# Antibody substitutions against a bacterial CSD domain-containing protein

Target, a bacterial CSD domain-containing protein: MYGLLAIFWSLGFLSIIGYVYGRKIKRNFRGETGTIKWFDPSKGYGFLIRDKGGDLFVHLRSVQSQDRRKLKENTRVRFSVENTEKGPQAENIKII

Starting antibody Fv, numbered sequentially along each chain: VH: EVQLVESGGGLVQPGKSLKLSCEASGFTVGNYYMHWVRQAPGRGLESVAYISQDSAIIKYADAVKGRFTVSRDNAKNLLFLQMNILKSEDTAMYYCARTNLPRNYWGQGTMVTVSS VL: DIQMTQSPSSLPASLGDRVTINCQASQDIGKYLNWYQQKPGKAPKLLIYYASHLNDGVPSRFSGSGSGRDSSFTISSLESEDIGSYYCQQTATHLYTFGPGTKLEIK

Backbone model:
């Protein structure tokens, strides 16, 4: 009797954990979207504006090398946000 | 050359409406998110509204939410600010601005005076 | 909205002085802070972005520093053309918000 109840509770907890982590992973993979304000490969950085609002720093290293020259003013991008001592910064930038 | 020219300001009574226009030249306004910023006489700068390129994202200052509406006509290179239920504290010079760093462009402003 | 404050509100100074203006945000804004100069009857001019980056064409006597909630702006040696009002602006959230301004005057 307890074995069936424990299994049921365990499946319930695993299902909740899987749902929470699945939503978290999916949200991270989808990333956040925004628009490039400017990006200068010779300076090694630029800025985007988040669709949520606010500016976000873009470092050259956060852009794949094949995309660096394509990252022009008004380019739409998807990215993740990393918190740093200087504030949030864009990472894993992909043109969409 | 990039220019922004605001128009439509004037003297209005409290509770009335006014619509401001901003005409862009030297660039295609539809490629840029745009801002309205105001400055009361003798006071500091205050952001009023933000609108994305396709109008899908619009934000307002708390002081104007529900009363002001920002819009754009990208085909005509125009930006608008509809101001309803005007209050004396809305008295200010109103600027439209394009703030793509490092190149920030502001208009000369249009004055709105709300007075009995 | 993020509330911004500035000190001092008025700053009389002599030519050649080192001038410092402080700015505080109501929450952590990282380095997402700009400094503007405004001359009477003119639109604001961007001097500094990302707390410390000098905009193109801005003289090197201007500088900025800070992160988080506290930032400062410095003119190393005041020149007569630097008279005007100075505003900080946060760009970390939706609607950018400005500080109340500092009026810089020759005494």
């Amino acid at each position: 009797m307890y074995g069936l109840l424990a299994i049921f509770w365990s499946l319930g907890f695993l299902s909740i954990i899987g749902y929470v982590y699945g939503r978290k992973i999916k949200r991270n993979f989808r990333g956040e979207t925004g628009t490039i304000k400017w990006f200068d490969p010779s300076k090694g950085y630029g800025f985007l504006i988040r669709d949520k609002g606010g500016d976000l720093f873009v470092h050259l290293r956060s852009v794949q090398s094949q995309d660096r020259r394509k990252l022009k003013e008004n380019t739409r991008v998807r990215f993740s946000v990393e918190n740093t001592e200087k504030g949030p910064q864009a990472e894993n930038i992909k043109i969409i | 050359e990039v220019q922004l020219v605001e128009s439509g300001g004037g003297l209005v009574q409290p509770g009335k409406s006014l619509k401001l226009s901003c005409e862009a030249s030297g660039f295609t306004v539809g490629n840029y998110y745009m801002h309205w910023v105001r400055q009361a006489p003798g006071r500091g700068l205050e952001s009023v509204a933000y609108i994305s390129q396709d109008s899908a994202i619009i934000k307002y200052a708390d002081a104007v939410k529900g009363r002001f509406t920002v819009s754009r006509d990208n085909a005509k290179n125009l930006l608008f600010l509809q101001m309803n239920i005007l209050k004396s504290e809305d008295t200010a010079m109103y600027y439209c601005a394009r703030t793509n760093l490092p190149r920030n462009y502001w208009g000369q402003g249009t004055m709105v005076t709300v007075s009995s | 909205d993020i509330q911004m404050t500035q000190s001092p509100s008025s700053l009389p100074a002599s030519l050649g002085d080192r001038v410092t203006i402080n700015c505080q945000a109501s929450q952590d804004i990282g380095k997402y802070l700009n400094w503007y100069q405004q001359k009477p009857g003119k639109a604001p001019k961007l001097l500094i972005y990302y707390a410390s980056h000098l905009n193109d064409g801005v003289p090197s006597r201007f500088s900025g520093s800070g992160s988080g909630r506290d930032s400062s702006f410095t003119i190393s040696s005041l020149e007569s053309e630097d008279i005007g009002s100075y505003y900080c602006q946060q760009t970390a959230t939706h609607l950018y918000t400005f500080g109340p301004g500092t009026k810089l005057e020759i005494k």

None of these binders has been made or tested; all structures and binding effects are predictions.

## Trial 1: VH L101P + VL H53F + VL H94F

Q: VH Leu101 contacts target Trp38, VL His53 target Tyr45, and VL His94 target Lys52 and Gly53. What do these substitutions do to predicted binding?

A: It strengthens, giving a new running best. VH Pro101 keeps only a backbone hydrogen bond to Trp38, and VL Phe94 touches Gly53. VL Phe53 reaches both Tyr45 and Phe57, an aromatic patch that may suit a nonpolar ring.

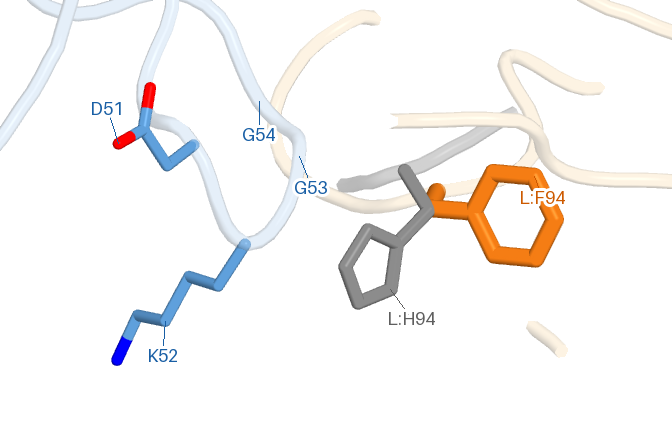
VL H94F near target Lys52 and Gly53, with the old side chain gray, the new one orange and target residues blue. Throughout, dashed lines are the polar contacts of just the one model drawn; the description keeps to bonds found in a majority of the models.

## Trial 2: VH N31S + VH P101T + VL K31L

Q: VH Asn31 hydrogen-bonds to target Asn74, while VH Pro101 and VL Lys31 bond through backbone to target Trp38 and Lys86. Are these substitutions predicted to strengthen binding?

A: Yes, likely, and all are carried forward. Both backbone bonds persist, though VH Ser31 only grazes Asn74. Removing a positive charge beside Lys86 may contribute.

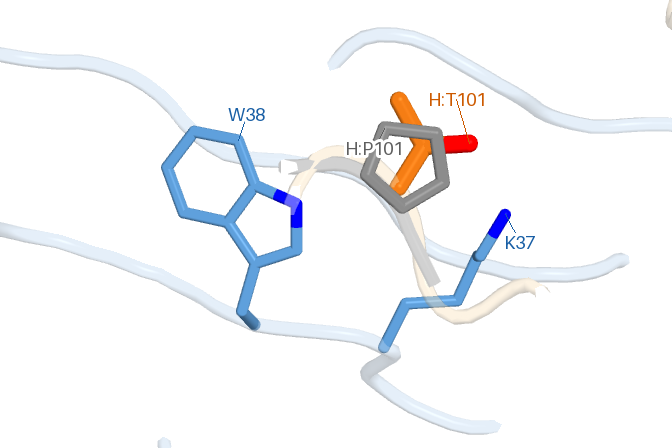
VH P101T beside target Lys37 and Trp38.

## Trial 3: VH S31F + VH Y33R + VL L31K

Q: VH Ser31 grazes target Asn74, VH Tyr33 rests on target Ile49, and VL Leu31 contacts target Lys86. Does modelled binding tighten or loosen?

A: It loosens greatly. VH Arg33 forms a salt bridge with target Asp51 but sits near target Arg76, and VL Lys31 returns beside Lys86. Like charges may outweigh the bridge. VH Phe31 adds no firm contact.

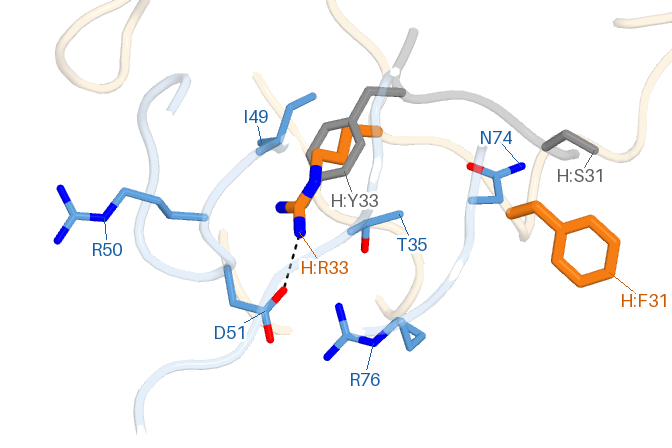
VH Y33R + VH S31F near target Ile49, Asp51, Asn74 and Arg76.

## Trial 4: VH N100R + VL Y32T + VL Y50N

Q: VH Asn100 hydrogen-bonds to target Lys37 and Glu73. VL Tyr32 and VL Tyr50 cover target Phe47 and Phe57, the former also touching Asp55, Leu56 and Pro88. How does predicted binding respond?

A: It becomes much weaker. No reliable pose emerges, so new contacts are unknown. Removing both rings from an aromatic surface is a plausible cause.

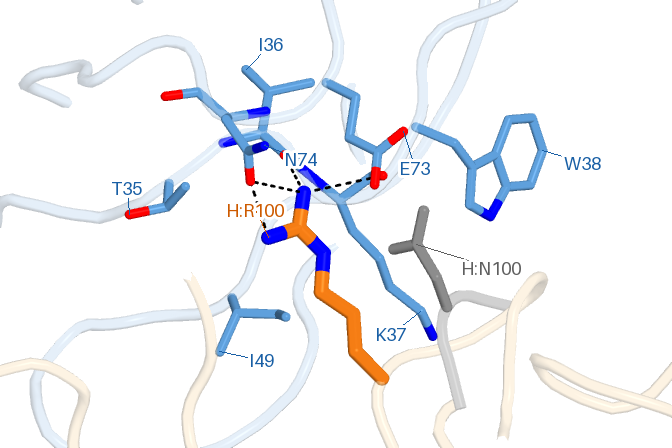
VH N100R near target Lys37, Trp38 and Glu73.

## Trial 5: VH Q53N + VH N100H + VL Y32N

Q: VH Gln53 skims target Thr35 and Asn74, VH Asn100 bonds to Lys37 and Glu73, and VL Tyr32 spans the Phe47 patch. Is predicted binding likely to strengthen?

A: No, it is predicted to be far weaker. VH Asn53 still skims Asn74, VH His100 loses the hydrogen bonds, and VL Asn32 only bonds to target Asp55's backbone. Asparagine seems too small to replace the ring.

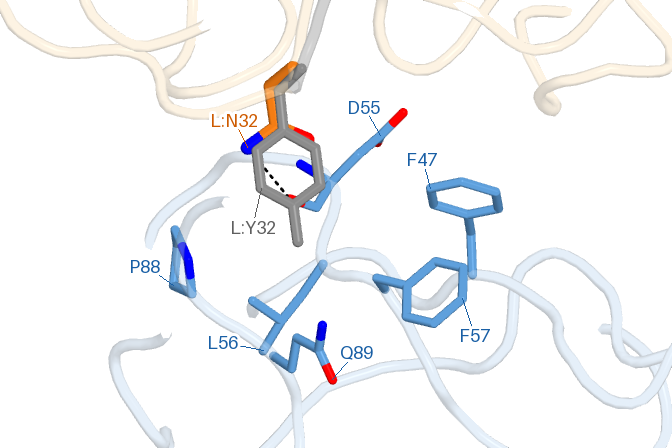
VL Y32N near target Phe47, Asp55, Phe57 and Pro88.

## Trial 6: VH I57L + VH N100S + VL T91S

Q: VH Ile57 touches target Asp51, VH Asn100 links Lys37 and Glu73, and VL Thr91 pairs backbones with Asp55. Is computed binding tightened or loosened?

A: Loosened, by the look of the model. VH Leu57 shifts to target Lys52, and VL Ser91 keeps the pairing. VH Ser100 hardly reaches Lys37, suggesting that asparagine's longer polar side chain matters.

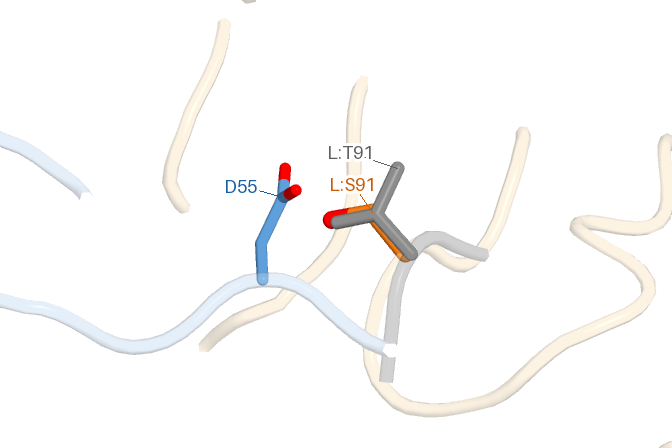
VL T91S beside target Asp55.

## Trial 7: VH Y32H + VL Y49R + VL F94Y

Q: VH Tyr32 bonds to target Glu73, VL Tyr49 contacts Trp38, Tyr45 and Phe47, and VL Phe94 touches Ile49 and Gly53. What happens to predicted binding?

A: It weakens sharply. VH His32 bonds to Glu73 and Asn74, and VL Tyr94 touches Lys52 and Gly53. VL Arg49 loses Phe47 and brings positive charge near target Lys43, the likeliest cost.

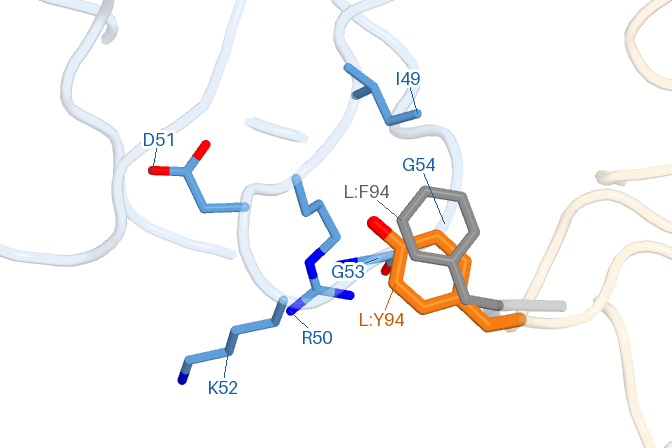
VL F94Y near target Ile49, Lys52 and Gly53.

## Trial 8: VL G30Y + VL Y50N + VL F94L

Q: VL Gly30 brushes target Lys86 and Gly87, VL Tyr50 covers Phe47 and Phe57, and VL Phe94 meets Ile49 and Gly53. Are these substitutions predicted to strengthen binding?

A: No, they are expected to weaken it greatly. VL Tyr30 lies along target Lys86 to Pro88, and VL Leu94 touches Lys52 and Gly53. VL Asn50 bonds to Lys37 but gives up Phe57, perhaps a poor exchange for aromatic packing.

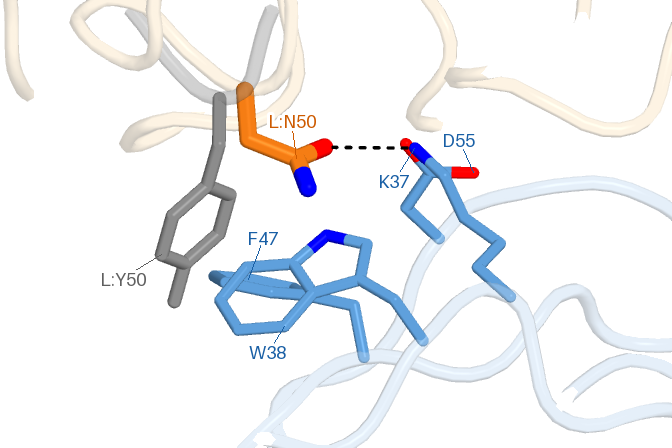
VL Y50N near target Lys37 and Phe47, with the old binder laid onto the new pose.

## Trial 9: VH Y32S + VL A92Y + VL F94H

Q: VH Tyr32 bonds to target Glu73, VL Ala92 skims Gly53 to Asp55, and VL Phe94 touches Ile49 and Gly53. Does predicted binding tighten or loosen?

A: Seemingly neither, so the running best stands. VH Ser32 loses the bond, VL Tyr92 reaches Pro88, and VL His94 bonds to the Lys52 and Gly53 backbone. Gains and losses may cancel.

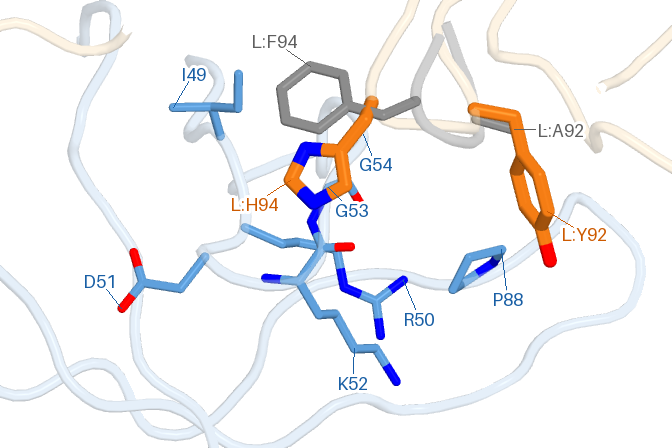
VL F94H + VL A92Y near target Lys52, Gly53 and Pro88.

## Trial 10: VH Y32Q + VL Y50H + VL Y96F

Q: VH Tyr32 bonds to target Glu73, VL Tyr50 covers Phe47 and Phe57, and VL Tyr96 bonds to Asp55's side chain and backbone. What is the predicted effect on binding?

A: It becomes far weaker. VH Gln32 keeps the bond and VL His50 keeps both partners. VL Phe96, lacking a hydroxyl, loses Asp55 and touches only target Gly54, which may explain the drop.

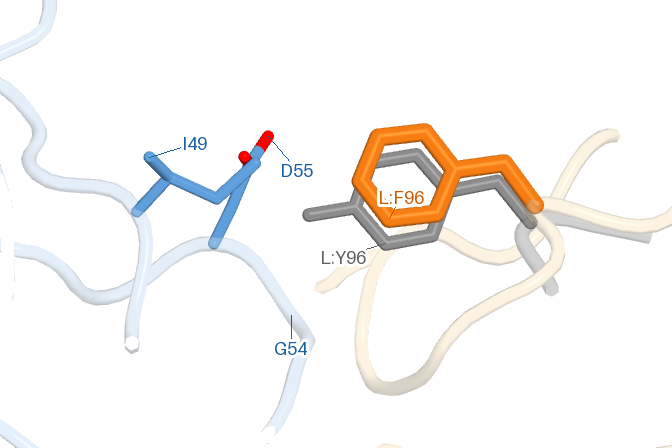
VL Y96F beside target Gly54 and Asp55.

## Trial 11: VH P102I + VL F94L

Q: VH Pro102 rests on target Trp38, and VL Phe94 on Ile49 and Gly53. Is this pair expected to strengthen binding?

A: Yes, likely, and it becomes the running best. VH Ile102 stays on Trp38, while VL Leu94 keeps only Gly53. VH Thr101 trades its Trp38 bond for one to Lys37, and VL Thr91 gains a bond to Asp55. Replacing proline may let the loop settle better, though neither substitution is tested alone.

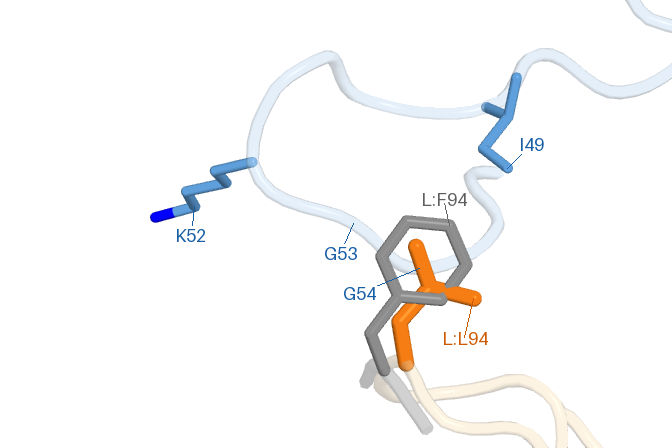
VL F94L near target Ile49 and Gly53.

## Trial 12: VH T101L + VH I102P + VL T93N

Q: VH Thr101 bonds to target Lys37, VH Ile102 rests on Trp38, and VL Thr93 grazes Gly54. Does modelled binding tighten or loosen?

A: It loosens markedly. VH Leu101 moves to Phe47 and Asp55, VH Pro102 retains Trp38, and VL Asn93 makes no lasting contact. VL Tyr32 loses Phe47, so leucine may be intruding on its place.

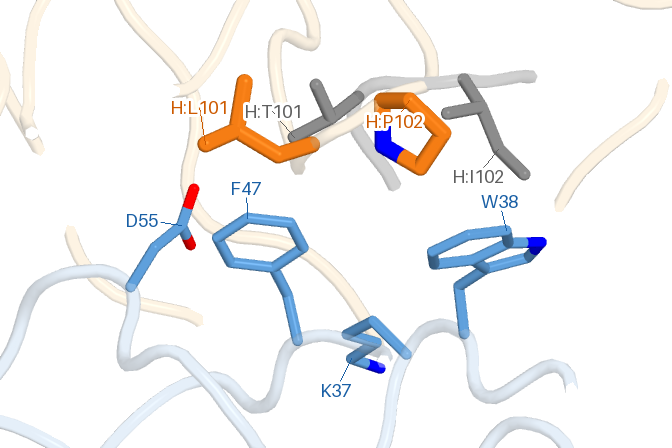
VH T101L + VH I102P near target Lys37, Trp38, Phe47 and Asp55.

## Trial 13: VH Y33W + VL L31W + VL L94E

Q: VH Tyr33 touches target Ile49, VL Leu31 pairs backbones with Lys86, and VL Leu94 touches Gly53. How does predicted binding change?

A: It stays about the same, and nothing is carried forward. Both tryptophans keep the old contacts, while VL Glu94 only brushes Lys52 to Gly54. The first two sites appear to have room for bulk without rewarding it.

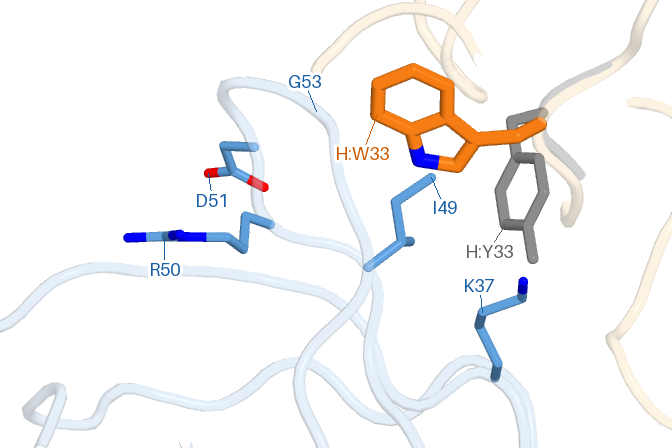
VH Y33W beside target Ile49 and Asp51.

## Trial 14: VL L31Y + VL Y32G + VL L94F

Q: VL Leu31 contacts target Lys86, VL Tyr32 fills the space among Phe47, Phe57 and Pro88, and VL Leu94 touches Gly53. Is predicted binding likely to improve?

A: No, it probably weakens greatly. VL Tyr31 touches Lys86 and Gly87 but loses the backbone bond, and VL Phe94 adds Ile49 and Lys52. VL Gly32 holds no steady contact, and rings elsewhere apparently cannot compensate.

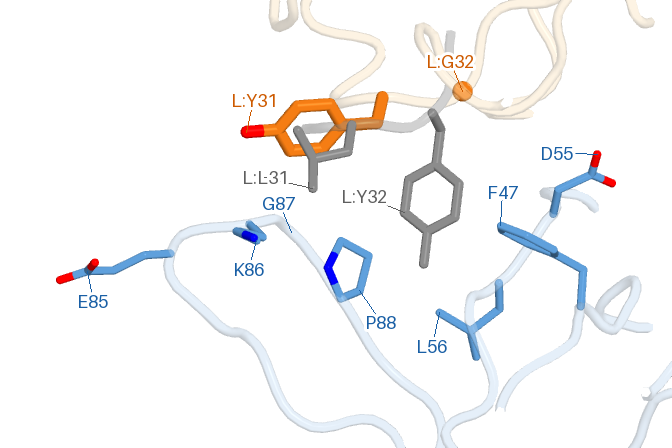
VL Y32G + VL L31Y near target Phe47, Lys86 and Pro88.

## Trial 15: VH S31N + VH I102P + VL Y32N

Q: VH Ser31 bonds through backbone to target Asn74, VH Ile102 touches Trp38, and VL Tyr32 covers the Phe47 patch. Is computed binding tightened or loosened?

A: Much loosened, the model suggests. VH Asn31 and VH Pro102 keep their partners, but VL Asn32 merely grazes Asp55. The missing ring is again the main suspect.

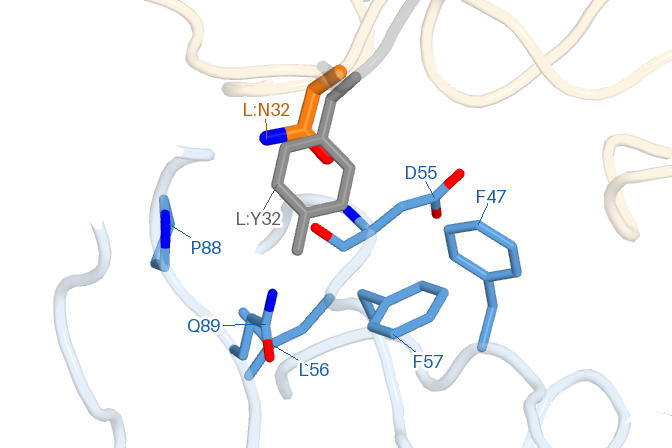
VL Y32N near target Phe47, Asp55 and Phe57.

## Trial 16: VH Y32R + VL Y32F + VL Y96K

Q: VH Tyr32 touches target Glu73 and Asn74, VL Tyr32 bonds to the Phe57 and Pro88 backbone, and VL Tyr96 bonds to Asp55. What follows for predicted binding?

A: It becomes far weaker, with no dependable pose to inspect. Lost hydroxyls or added positive charges could be responsible, so phenylalanine cannot be judged separately.

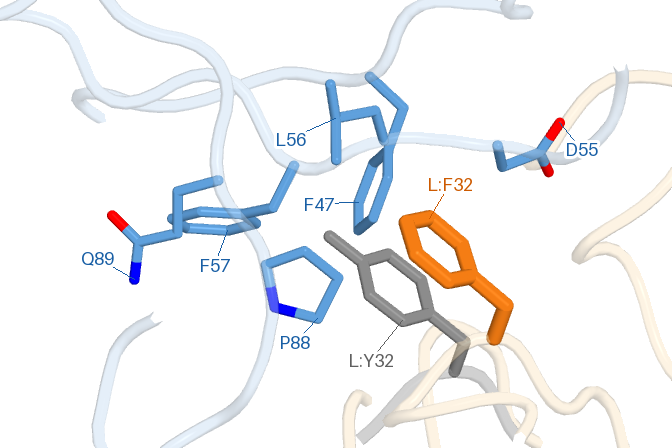
VL Y32F near target Phe47, Phe57 and Pro88.

## Trial 17: VH S31N + VH I102P + VL L94F

Q: VH Ser31 bonds to target Asn74, VH Ile102 touches Trp38, and VL Leu94 touches Gly53. Are these substitutions expected to strengthen binding?

A: No, they probably weaken it. VH Asn31 touches Asn74 without the bond, VH Pro102 keeps Trp38, and VL Phe94 regains Ile49. The bonds from VH Thr101 to Lys37 and from VL Thr91 to Asp55 gained in trial 11 disappear, hinting that they matter.

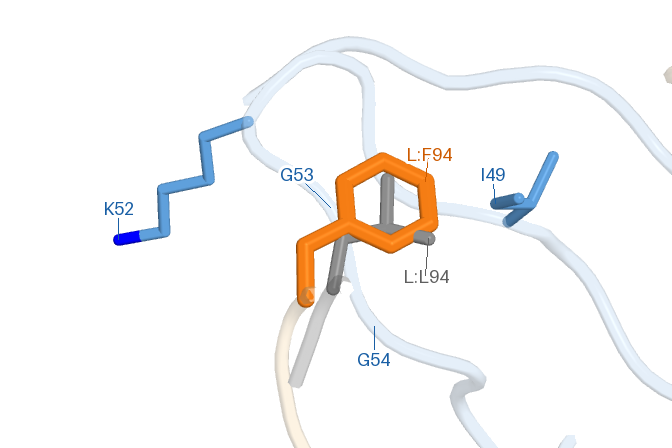
VL L94F near target Ile49 and Gly53.

## Trial 18: VL Y32T + VL F53R

Q: VL Tyr32 spans target Phe47, Asp55 to Phe57 and Pro88, while VL Phe53 rests on Tyr45. Does predicted binding tighten or loosen?

A: It loosens greatly. VL Arg53 still touches Tyr45, but VL Thr32 has no stable contact, pointing to the lost tyrosine.

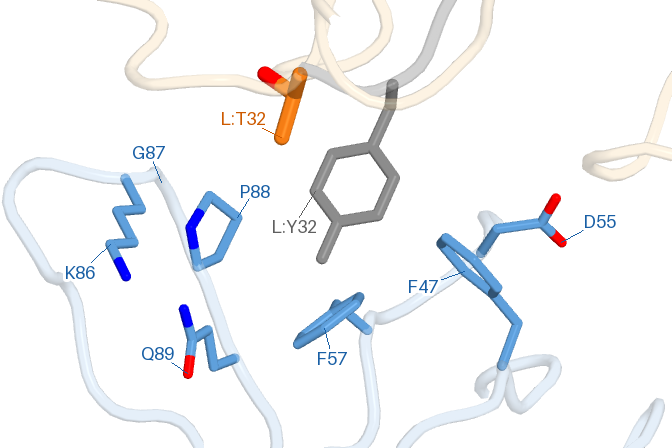
VL Y32T near target Phe47, Phe57 and Pro88.

## What the predictions favor

The best design comes from trial 11 and is predicted to bind far better than the start. It carries VH N31S + VH L101T + VH P102I + VL K31L + VL H53F + VL H94L.

Its sequence: VH: EVQLVESGGGLVQPGKSLKLSCEASGFTVGSYYMHWVRQAPGRGLESVAYISQDSAIIKYADAVKGRFTVSRDNAKNLLFLQMNILKSEDTAMYYCARTNTIRNYWGQGTMVTVSS VL: DIQMTQSPSSLPASLGDRVTINCQASQDIGLYLNWYQQKPGKAPKLLIYYASFLNDGVPSRFSGSGSGRDSSFTISSLESEDIGSYYCQQTATLLYTFGPGTKLEIK

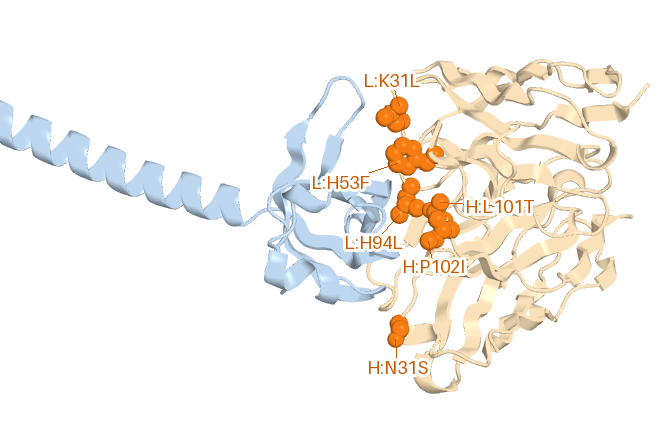
The final complex, with the target pale blue, the binder pale orange and side chains that differ from the start as orange spheres.

The predictions favor covering the target's aromatic strand residues, Trp38, Tyr45, Phe47 and Phe57, with VL Tyr32, VL Tyr49, VL Tyr50, VL Phe53 and VH Ile102. VL Tyr32 has the strongest case: it combines broad packing with hydrogen bonds to target backbone, and every design replacing it fares far worse, though always alongside other substitutions.

Around that patch, neutral hydrogen-bonding side chains are favored: VL Thr91 and VL Tyr96 for target Asp55, VH Asn100 for target Lys37 and Glu73, and VH Thr101 for Lys37. VL Asp56 supplies a negative charge for target Lys43.

VL positions 31 and 94 look more tolerant, and the best design has leucine at both. The predictions argue against shrinking the central VL tyrosines, removing the VL Tyr96 hydroxyl, restoring proline at VH 102, or placing positive charge near target Lys43, Arg76 or Lys86.